# Mutating a nanobody against a Bradyrhizobium DUF6894 protein

The target was a DUF6894 domain-containing protein from Bradyrhizobium.

Target sequence: MPLYFFRIRNGRYSGCADQASEFADRDLAWKEMTNVCADMAAGIARKLQENSEWNMELLDEAKEPVFRIRITSETFE

Starting nanobody sequence: QLQLVESGGGLVQAGGSLRLSCTASGRVSNAGWFRQGPGKEREFVASIIISFGITYYADSVKGRFTISRDNAKNTLYLQMNSLKSEDTAVYYCAKAFDGGPGDDGVIDFDSDVWGKGTRVTVSS

Backbone model:
């Protein structure tokens, strides 16, 4: 089965998986990523600081991004 | 409804190793371990985003403890090596709400989804 990696980028607490995950295709991997994002949404929102961003990325076997969810906060004058 | 059951605690000599397990009764996407030693406040130990395999560790255990998962068994593991007397605690498995510590270094664990705990005693 195809292999994928996940990466989170939220500043100093970013992380990338050491081991790949197997999914039948990228659409199934995307679906799992959105499920995880939904499960963590309240925690992400509570920790999202002004003018910041939080990134969740699906990477292919070569560790190139194929999907990204980006959550940002912006301050306006 | 979601239940987390820890096992694998026991008595071990300093410098030794022990492996804790946590089995979930249902889906959990983000979970980890915290511990409470005698007369101490609860302390974050390690967490993992289960589907992702992304791990986070408290500074006090980095390099000595490894969190991992077996998705087929719906189980998390905490491999504890080079144990010290200060590692003596009740270890709890808990569901986490976020993808890791924020800039403040705090992980949100769900206070309603914790295991019963497993006792680890490290003797000199």
């Amino acid at each position: 089965m195809p292999l994928y990696f996940f990466r989170i980028r939220n500043g100093r607490y970013s992380g990338c998986a050491d081991q790949a995950s197997e999914f039948a295709d990228r659409d199934l991997a995307w679906k799992e990523m959105t499920n995880v994002c939904a499960d963590m949404a309240a925690g992400i929102a509570r920790k999202l600081q002004e003018n910041s961003e939080w990134n969740m990325e699906l990477l292919d076997e070569a560790k190139e991004p194929v999907f990204r969810i980006r959550i940002t906060s912006e301050t306006f004058e | 409804q979601l239940q987390l059951v820890e096992s694998g605690g026991g008595l071990v000599q300093a410098g030794g190793s022990l492996r804790l397990s946590c089995t979930a009764s249902g889906r959990v996407s983000n979970a980890g371990w915290f511990r409470q030693g005698p007369g101490k406040e609860r302390e974050f130990v390690a967490s993992i985003i289960i589907s992702f395999g992304i791990t986070y560790y408290a500074d006090s255990v980095k390099g000595r403890f490894t969190i991992s998962r077996d998705n087929a068994k719906n189980t998390l593991y905490l491999q504890m090596n080079s144990l010290k007397s200060e590692d003596t605690a009740v270890y709890y498995c808990a569901k986490a709400f976020d993808g890791g510590p924020g800039d403040d270094g705090v992980i949100d664990f769900d206070s309603d989804v914790w295991g019963k705990g497993t006792r680890v005693t490290v003797s000199s």

Every structure and outcome below reflects a computed picture of the interface, and none was measured in a laboratory.

## 1. F52G and G102R

The binder's Phe52 lay against the target's Phe6, Ile8, Met33, Val36 and Met56, while Gly102 only grazed target Tyr13 and Lys47. With both mutated, the candidate was predicted to bind worse, and the starting design remained the baseline.

Gly52 made only faint contacts, and Arg102 gained none. The binder also lost its hold on target Arg46 and Lys47. Removing a large ring from hydrophobic surroundings was probably the main cost.

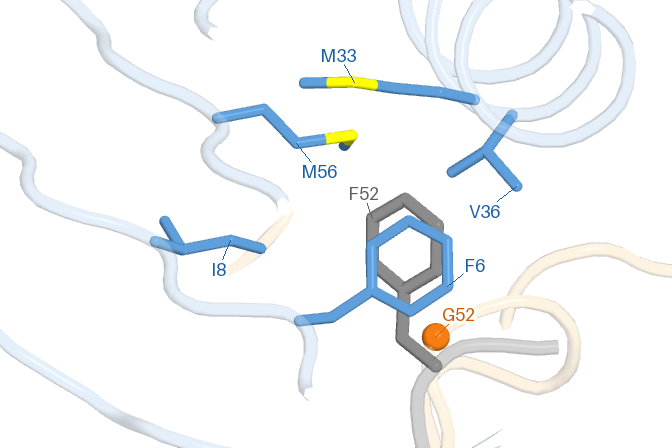
F52G, with the old side chain in gray, the new residue in orange, and target Phe6, Ile8, Met33, Val36 and Met56 in blue. In every panel, a dashed line is a polar contact in that particular model; a bond that most other predictions lack is treated as absent in the text.

## 2. I54L and D98F

Binder Ile54 rested on target Phe6 to Ile8 and Gly15 to Ala17. Asp98 touched target Gly43 and formed a salt bridge with Lys47. Predicted affinity increased, and both mutations entered the baseline.

Leu54 kept nearly the same neighbors, whereas Phe98 exchanged the salt bridge for packing against target Ile8, Met40 and Trp54. Binder Ile49 also gained target Phe6 and Val36, and Phe52 traded Ile8 and Met56 for Phe23. Covering more nonpolar surface plausibly helped, though neither mutation was tested alone.

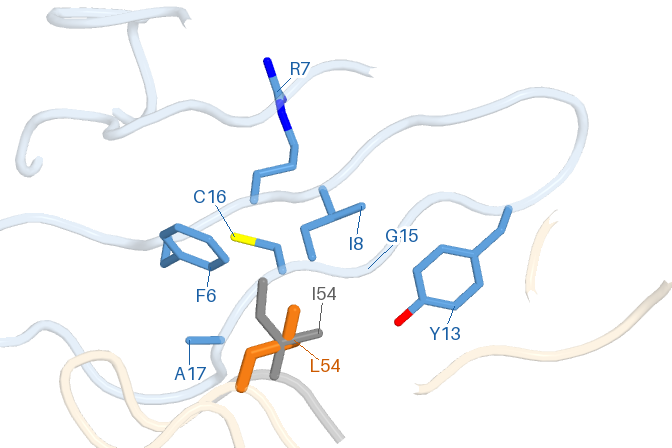
I54L beside target Phe6, Ile8, Gly15, Cys16 and Ala17.

## 3. D110E

The binder's Asp110 had no lasting contact with the target. Lengthening it to glutamate left predicted affinity about the same, so the baseline stood.

Glu110 reached target Lys47 and formed a salt bridge. Exposed charge pairs often barely repay the cost of displacing water, which may have been the case here.

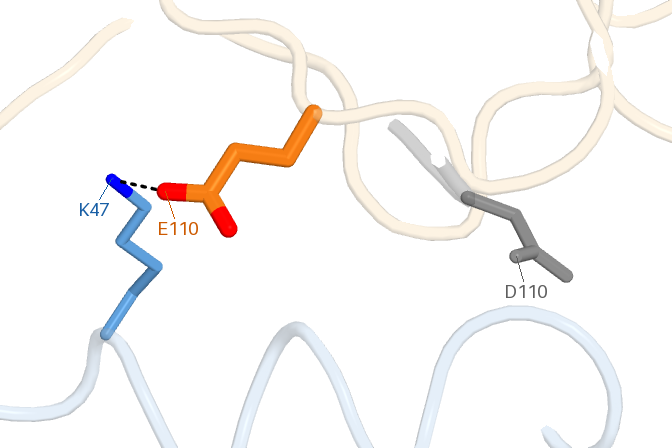
D110E and target Lys47, with the old binder superimposed on the new pose.

## 4. I49M, F52Y and D104F

Binder Ile49 touched target Phe6 and Val36, and Phe52 sat among Phe6, Phe23, Glu32, Met33, Val36 and Leu58. The binder's Asp104 had no stable partner. This candidate was predicted to bind far worse and was dropped.

The nanobody could not be placed reliably, so there were no new contacts to interpret. A tyrosine hydroxyl might fit poorly in the largely nonpolar pocket, but that remains a guess.

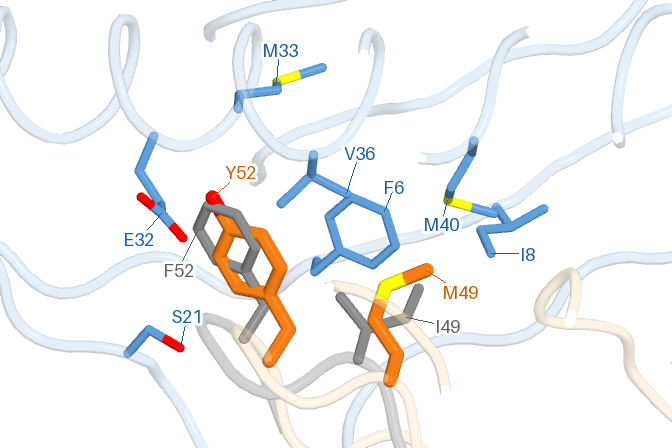
F52Y and I49M with target Phe6, Ile8, Glu32, Met33, Val36 and Met40.

## 5. R27I, S29D and G100N

The binder's Arg27 formed salt bridges with target Glu32 and Asp39, Ser29 hydrogen-bonded to that same aspartate, and Gly100 had no regular contact. Together the mutations were expected to hurt, and none was kept.

Ile27 fell out of contact, while Asp29 brought a negative charge close to both target acids. Replacing attraction with repulsion likely outweighed the new contact between Asn100 and target Lys47.

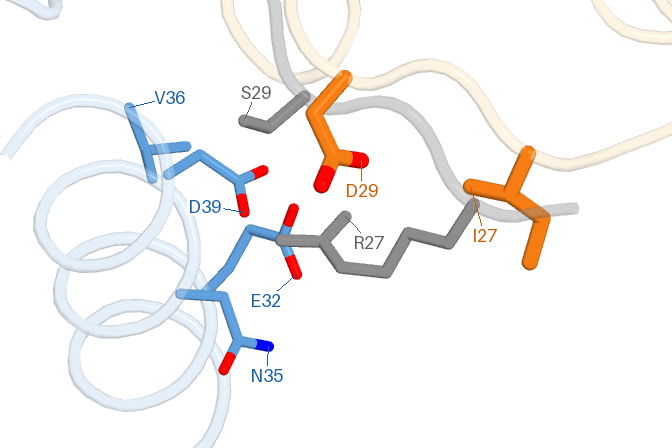
S29D and R27I near target Glu32, Asn35, Val36 and Asp39.

## 6. V28T, F97L and P101D

In the binder, Val28 had no steady partner, Phe97 leaned on target Gly43, and Pro101 on target Tyr13. Predicted binding hardly changed, and the baseline was retained.

Leu97 spread across target Met40, Gly43, Ile44 and Lys47, and Thr28 brushed Asp39. Asp101 left target Tyr13 as binder Tyr56 picked it up, while Phe98 lost target Trp54. These gains and losses may have canceled.

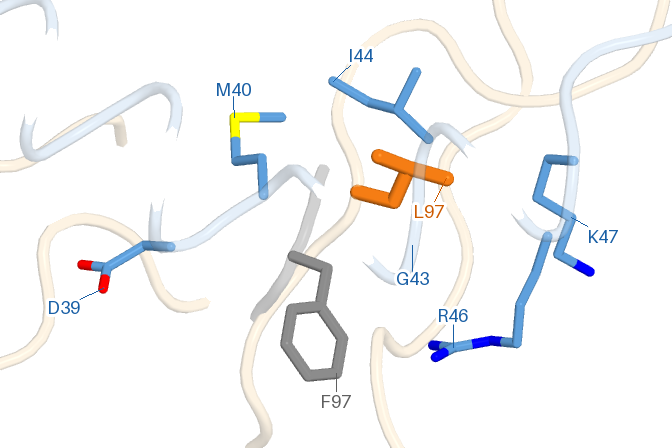
F97L with target Asp39, Met40, Gly43, Ile44, Arg46 and Lys47.

## 7. V106D

The binder's Val106 made no consistent contact in the baseline. Aspartate there was expected neither to help nor to hurt, and was not adopted.

Asp106 found no partner either, suggesting that the interface was fairly indifferent to this side chain.

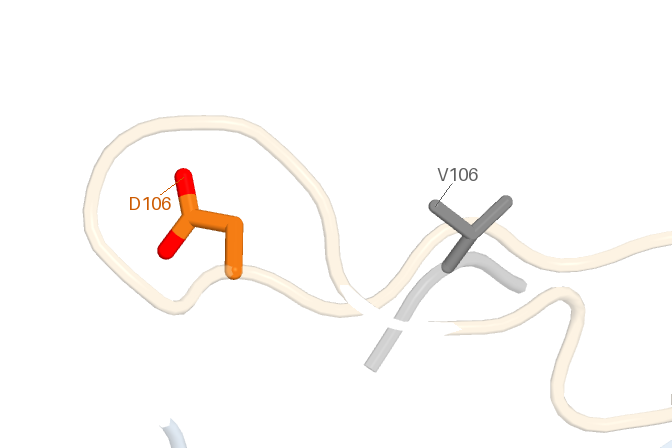
V106D, with the old binder overlaid on the new pose and no target residue near enough to draw.

## 8. D104E

Binder Asp104, which had no firm contact, became the longer glutamate. Predicted affinity stayed roughly level, leaving the baseline in place.

Glu104 just reached target Asn10 and Arg12. Elsewhere, binder Val106 met target Lys47, and Arg27 lost its salt bridge to target Asp39. These shifts apparently added up to little.

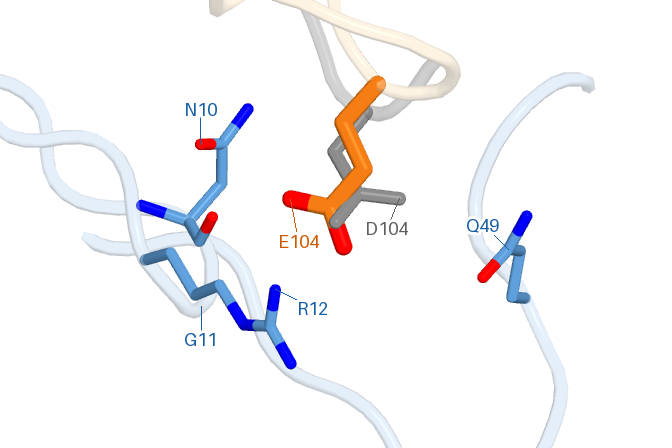
D104E alongside target Asn10, Gly11, Arg12 and Gln49.

## 9. G53N, G99F and D110E

Binder Gly53 skimmed target Ala17, while Gly99 and Asp110 had no settled contacts. The candidate was predicted to bind better and became the baseline.

Phe99 packed against target Met40, Gly43, Ile44, Lys47 and Trp54, with a backbone hydrogen bond to Asn10. Glu110 paired with target Arg46, binder Tyr56 met Tyr13, and Asn53 still only skimmed Ala17. Since D110E alone had changed little, the new ring on a largely hydrophobic patch was the likeliest contributor, although it was never isolated.

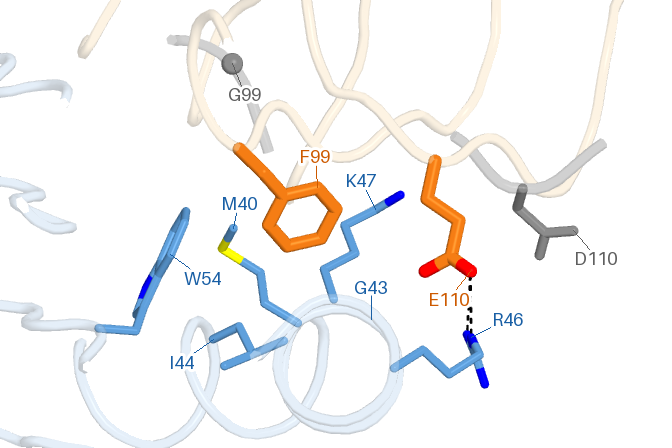
G99F and D110E with target Met40, Gly43, Ile44, Arg46, Lys47 and Trp54, the old binder superimposed on the new pose.

## 10. G100P and G102D

The binder's Gly100 lightly touched target Tyr13, and Gly102 had no persistent contact. Replacing both decreased predicted affinity, so the glycines stayed.

Pro100 gained packing against target Ile8 and Trp54, and Asp102 grazed Asn10 and Tyr13, so the contacts did not explain the decline. Perhaps the loop needed backbone angles that glycine adopts more easily.

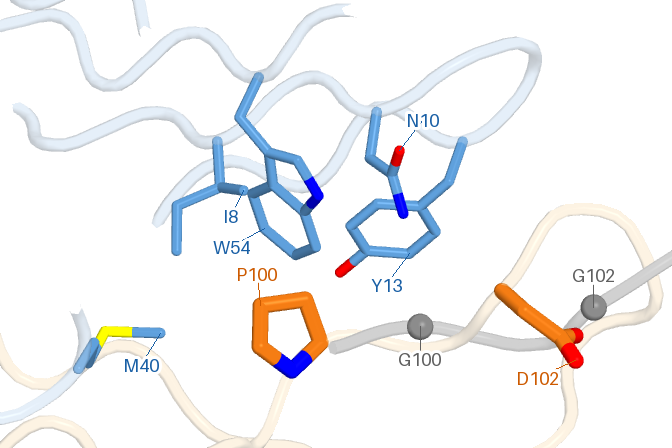
G100P and G102D with target Ile8, Asn10, Tyr13, Met40 and Trp54.

## 11. Y56D

Binder Tyr56 lay against target Tyr13. Changing it to aspartate was expected to hurt, and the tyrosine was kept.

Asp56 hydrogen-bonded to the same target residue. That bond seemingly could not replace aromatic packing, possibly because a carboxylate is costly to draw out of water.

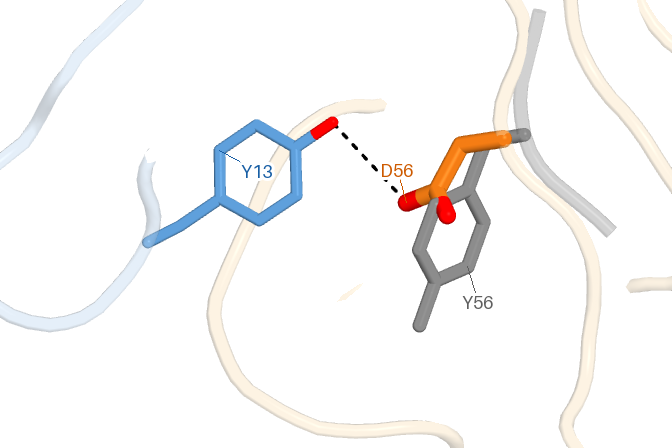
Y56D next to target Tyr13.

## 12. R27E, I49L and S51F

Target Glu32 received a salt bridge from binder Arg27 and a hydrogen bond from Ser51, while binder Ile49 contacted target Phe6 and Val36. Predicted affinity decreased sharply, and the candidate was discarded.

Glu27 now faced Glu32 with a like charge. Phe51 lost the hydrogen bond to that acid, though it had a backbone bond to target Ser21. Leu49 kept the same partners, but the binder lost links to target Ile8, Asp39 and Lys47 elsewhere. Disrupted polar pairing around Glu32 probably mattered most.

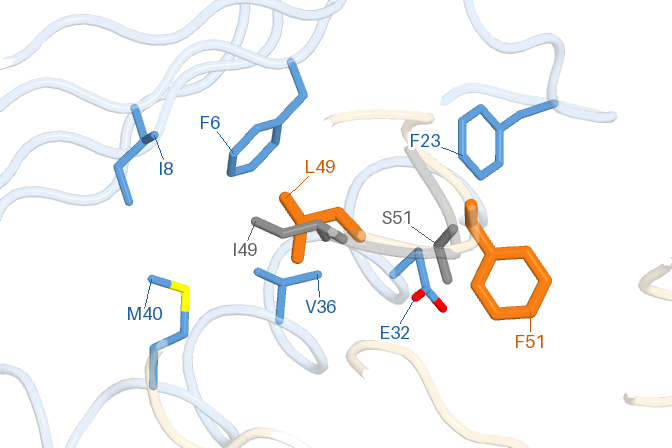
I49L and S51F among target Phe6, Ile8, Phe23, Glu32, Val36 and Met40.

## 13. F52I and F97Y

Binder Phe52 filled its pocket between the target's helix and strands, and Phe97 now rested on target Asp39 and Met40. The pair of mutations was expected to hurt greatly, so both phenylalanines remained.

Ile52 touched target Phe6, Val36 and Met56, with a backbone bond to Ser21, but lost Phe23, Glu32, Met33 and Leu58. Tyr97 scarcely reached Asp39, and binder Arg27 lost its bridge to Glu32. An underfilled pocket and looser packing at position 97 may both have contributed.

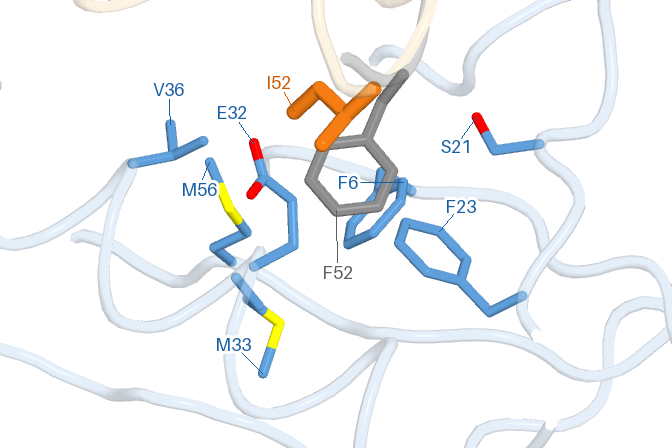
F52I with target Phe6, Ser21, Phe23, Glu32, Met33, Val36 and Met56.

## 14. S111A

The binder's Ser111 had no sustained contact with the target. With alanine in its place, the nanobody was predicted to bind better, and the mutation joined the baseline.

Ala111 had no such contact either, leaving the gain unexplained. An indirect effect on loop shape was one possibility.

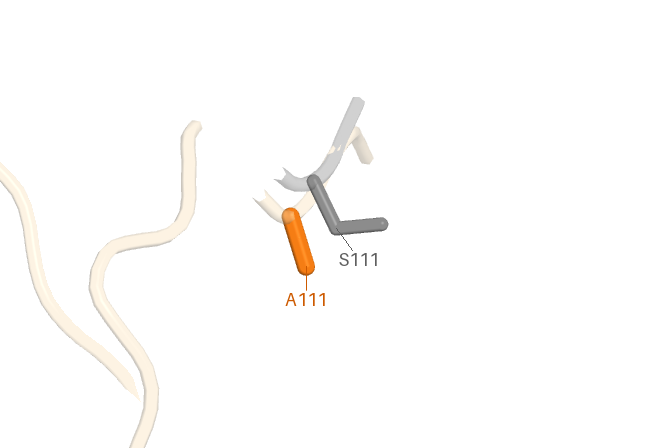
S111A, with no target residue close enough to show.

## 15. N30V, G100P and P101D

Binder Asn30 contacted target Met40, while Pro101 sat against target Tyr13 and Gly100 brushed it. Predicted affinity decreased, and the baseline held.

Val30 kept Met40, Pro100 met target Tyr13 and Trp54, and Asp101 formed a salt bridge with Arg12. However, binder Phe98 lost Tyr13, by now its packing partner, and Phe99 lost Met40 and its bond to Asn10. The new contacts may have come at the expense of more useful ones.

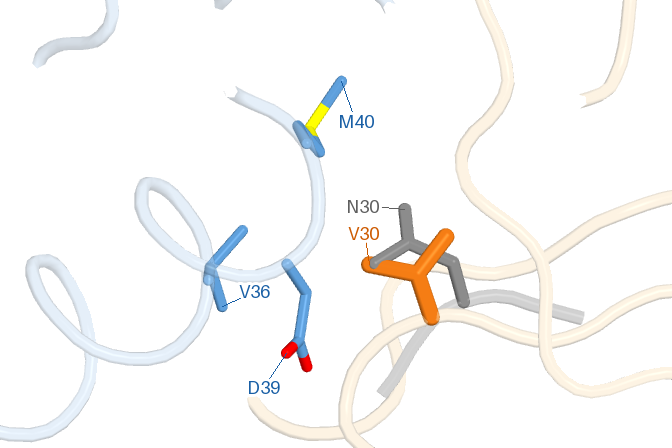
N30V beside target Val36, Asp39 and Met40.

## 16. F98I and G100L

The binder's Phe98 packed against target Tyr13, which Gly100 touched only faintly. Mutating both brought a large decrease in predicted affinity, and neither change was carried forward.

Ile98 merely grazed target Trp54, while Leu100 lay against Asn10, Tyr13 and Ser14. Binder Phe97 shifted from target Asp39 to Gly43, and Phe99 again lost Met40 and its bond to Asn10. Redistributing bulk along the loop probably unsettled its aromatic contacts.

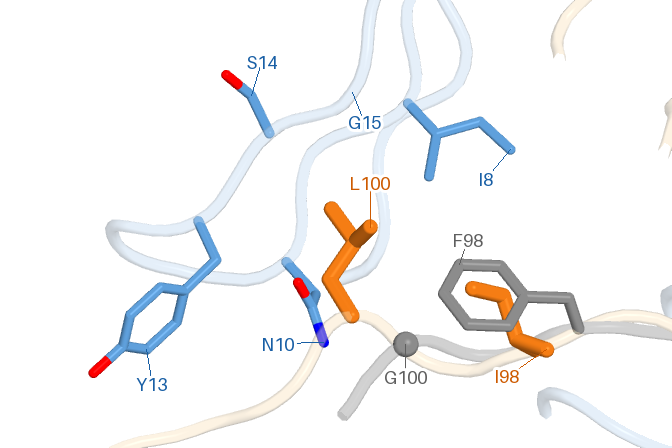
G100L and F98I with target Ile8, Asn10, Tyr13, Ser14 and Gly15.

## The final design and what the predictions favor

Candidate 14 was the best overall, carrying G53N, I54L, D98F, G99F, D110E and S111A. It was predicted to bind far better than the starting nanobody, with a confidently modelled interface.

Final sequence: QLQLVESGGGLVQAGGSLRLSCTASGRVSNAGWFRQGPGKEREFVASIIISFNLTYYADSVKGRFTISRDNAKNTLYLQMNSLKSEDTAVYYCAKAFFFGPGDDGVIDFEADVWGKGTRVTVSS

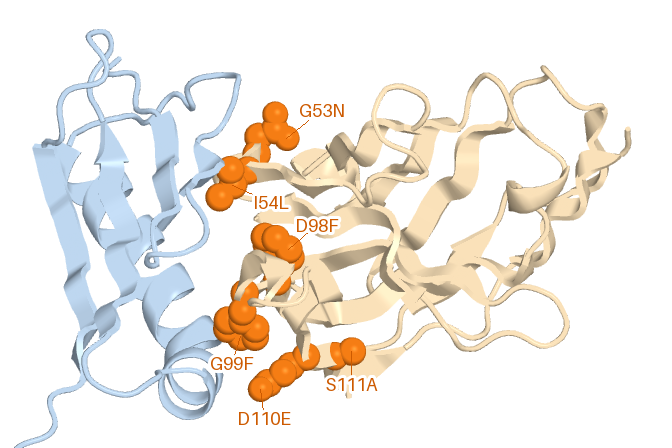
The final complex, with the target in pale blue, the binder in pale orange and the side chains that differ from the start as orange spheres.

The predictions favor hydrophobic side chains at two sites. At one, binder Phe52 fills the pocket lined by target Phe6, Phe23, Met33, Val36 and Leu58, flanked by aliphatic residues at binder positions 49 and 54. At the other, Phe97 and Phe99 cover target Met40, with Phe99 extending to Ile44 and Trp54. Nearby, binder Tyr56, Phe98 and Pro101 supply rings to pack against target Tyr13.

Around these sites, the predictions favor complementary polar groups. The target's Glu32 and Asp39 suit a positive charge at binder position 27 and small hydrogen-bond donors at 29 and 51. Its Arg12, Arg46 and Lys47 pair with acids at binder positions 103, 108 and 110, although an extra salt bridge alone made little difference. Alanine is preferred to serine at 111, for no evident reason.

The changes to avoid are acids facing the target's acids, aspartate at binder position 56, and replacements of the binder's Phe52 or Gly100. Apart from position 56, these warnings rest on combined mutations, so they describe recurring patterns rather than the effect of any single residue.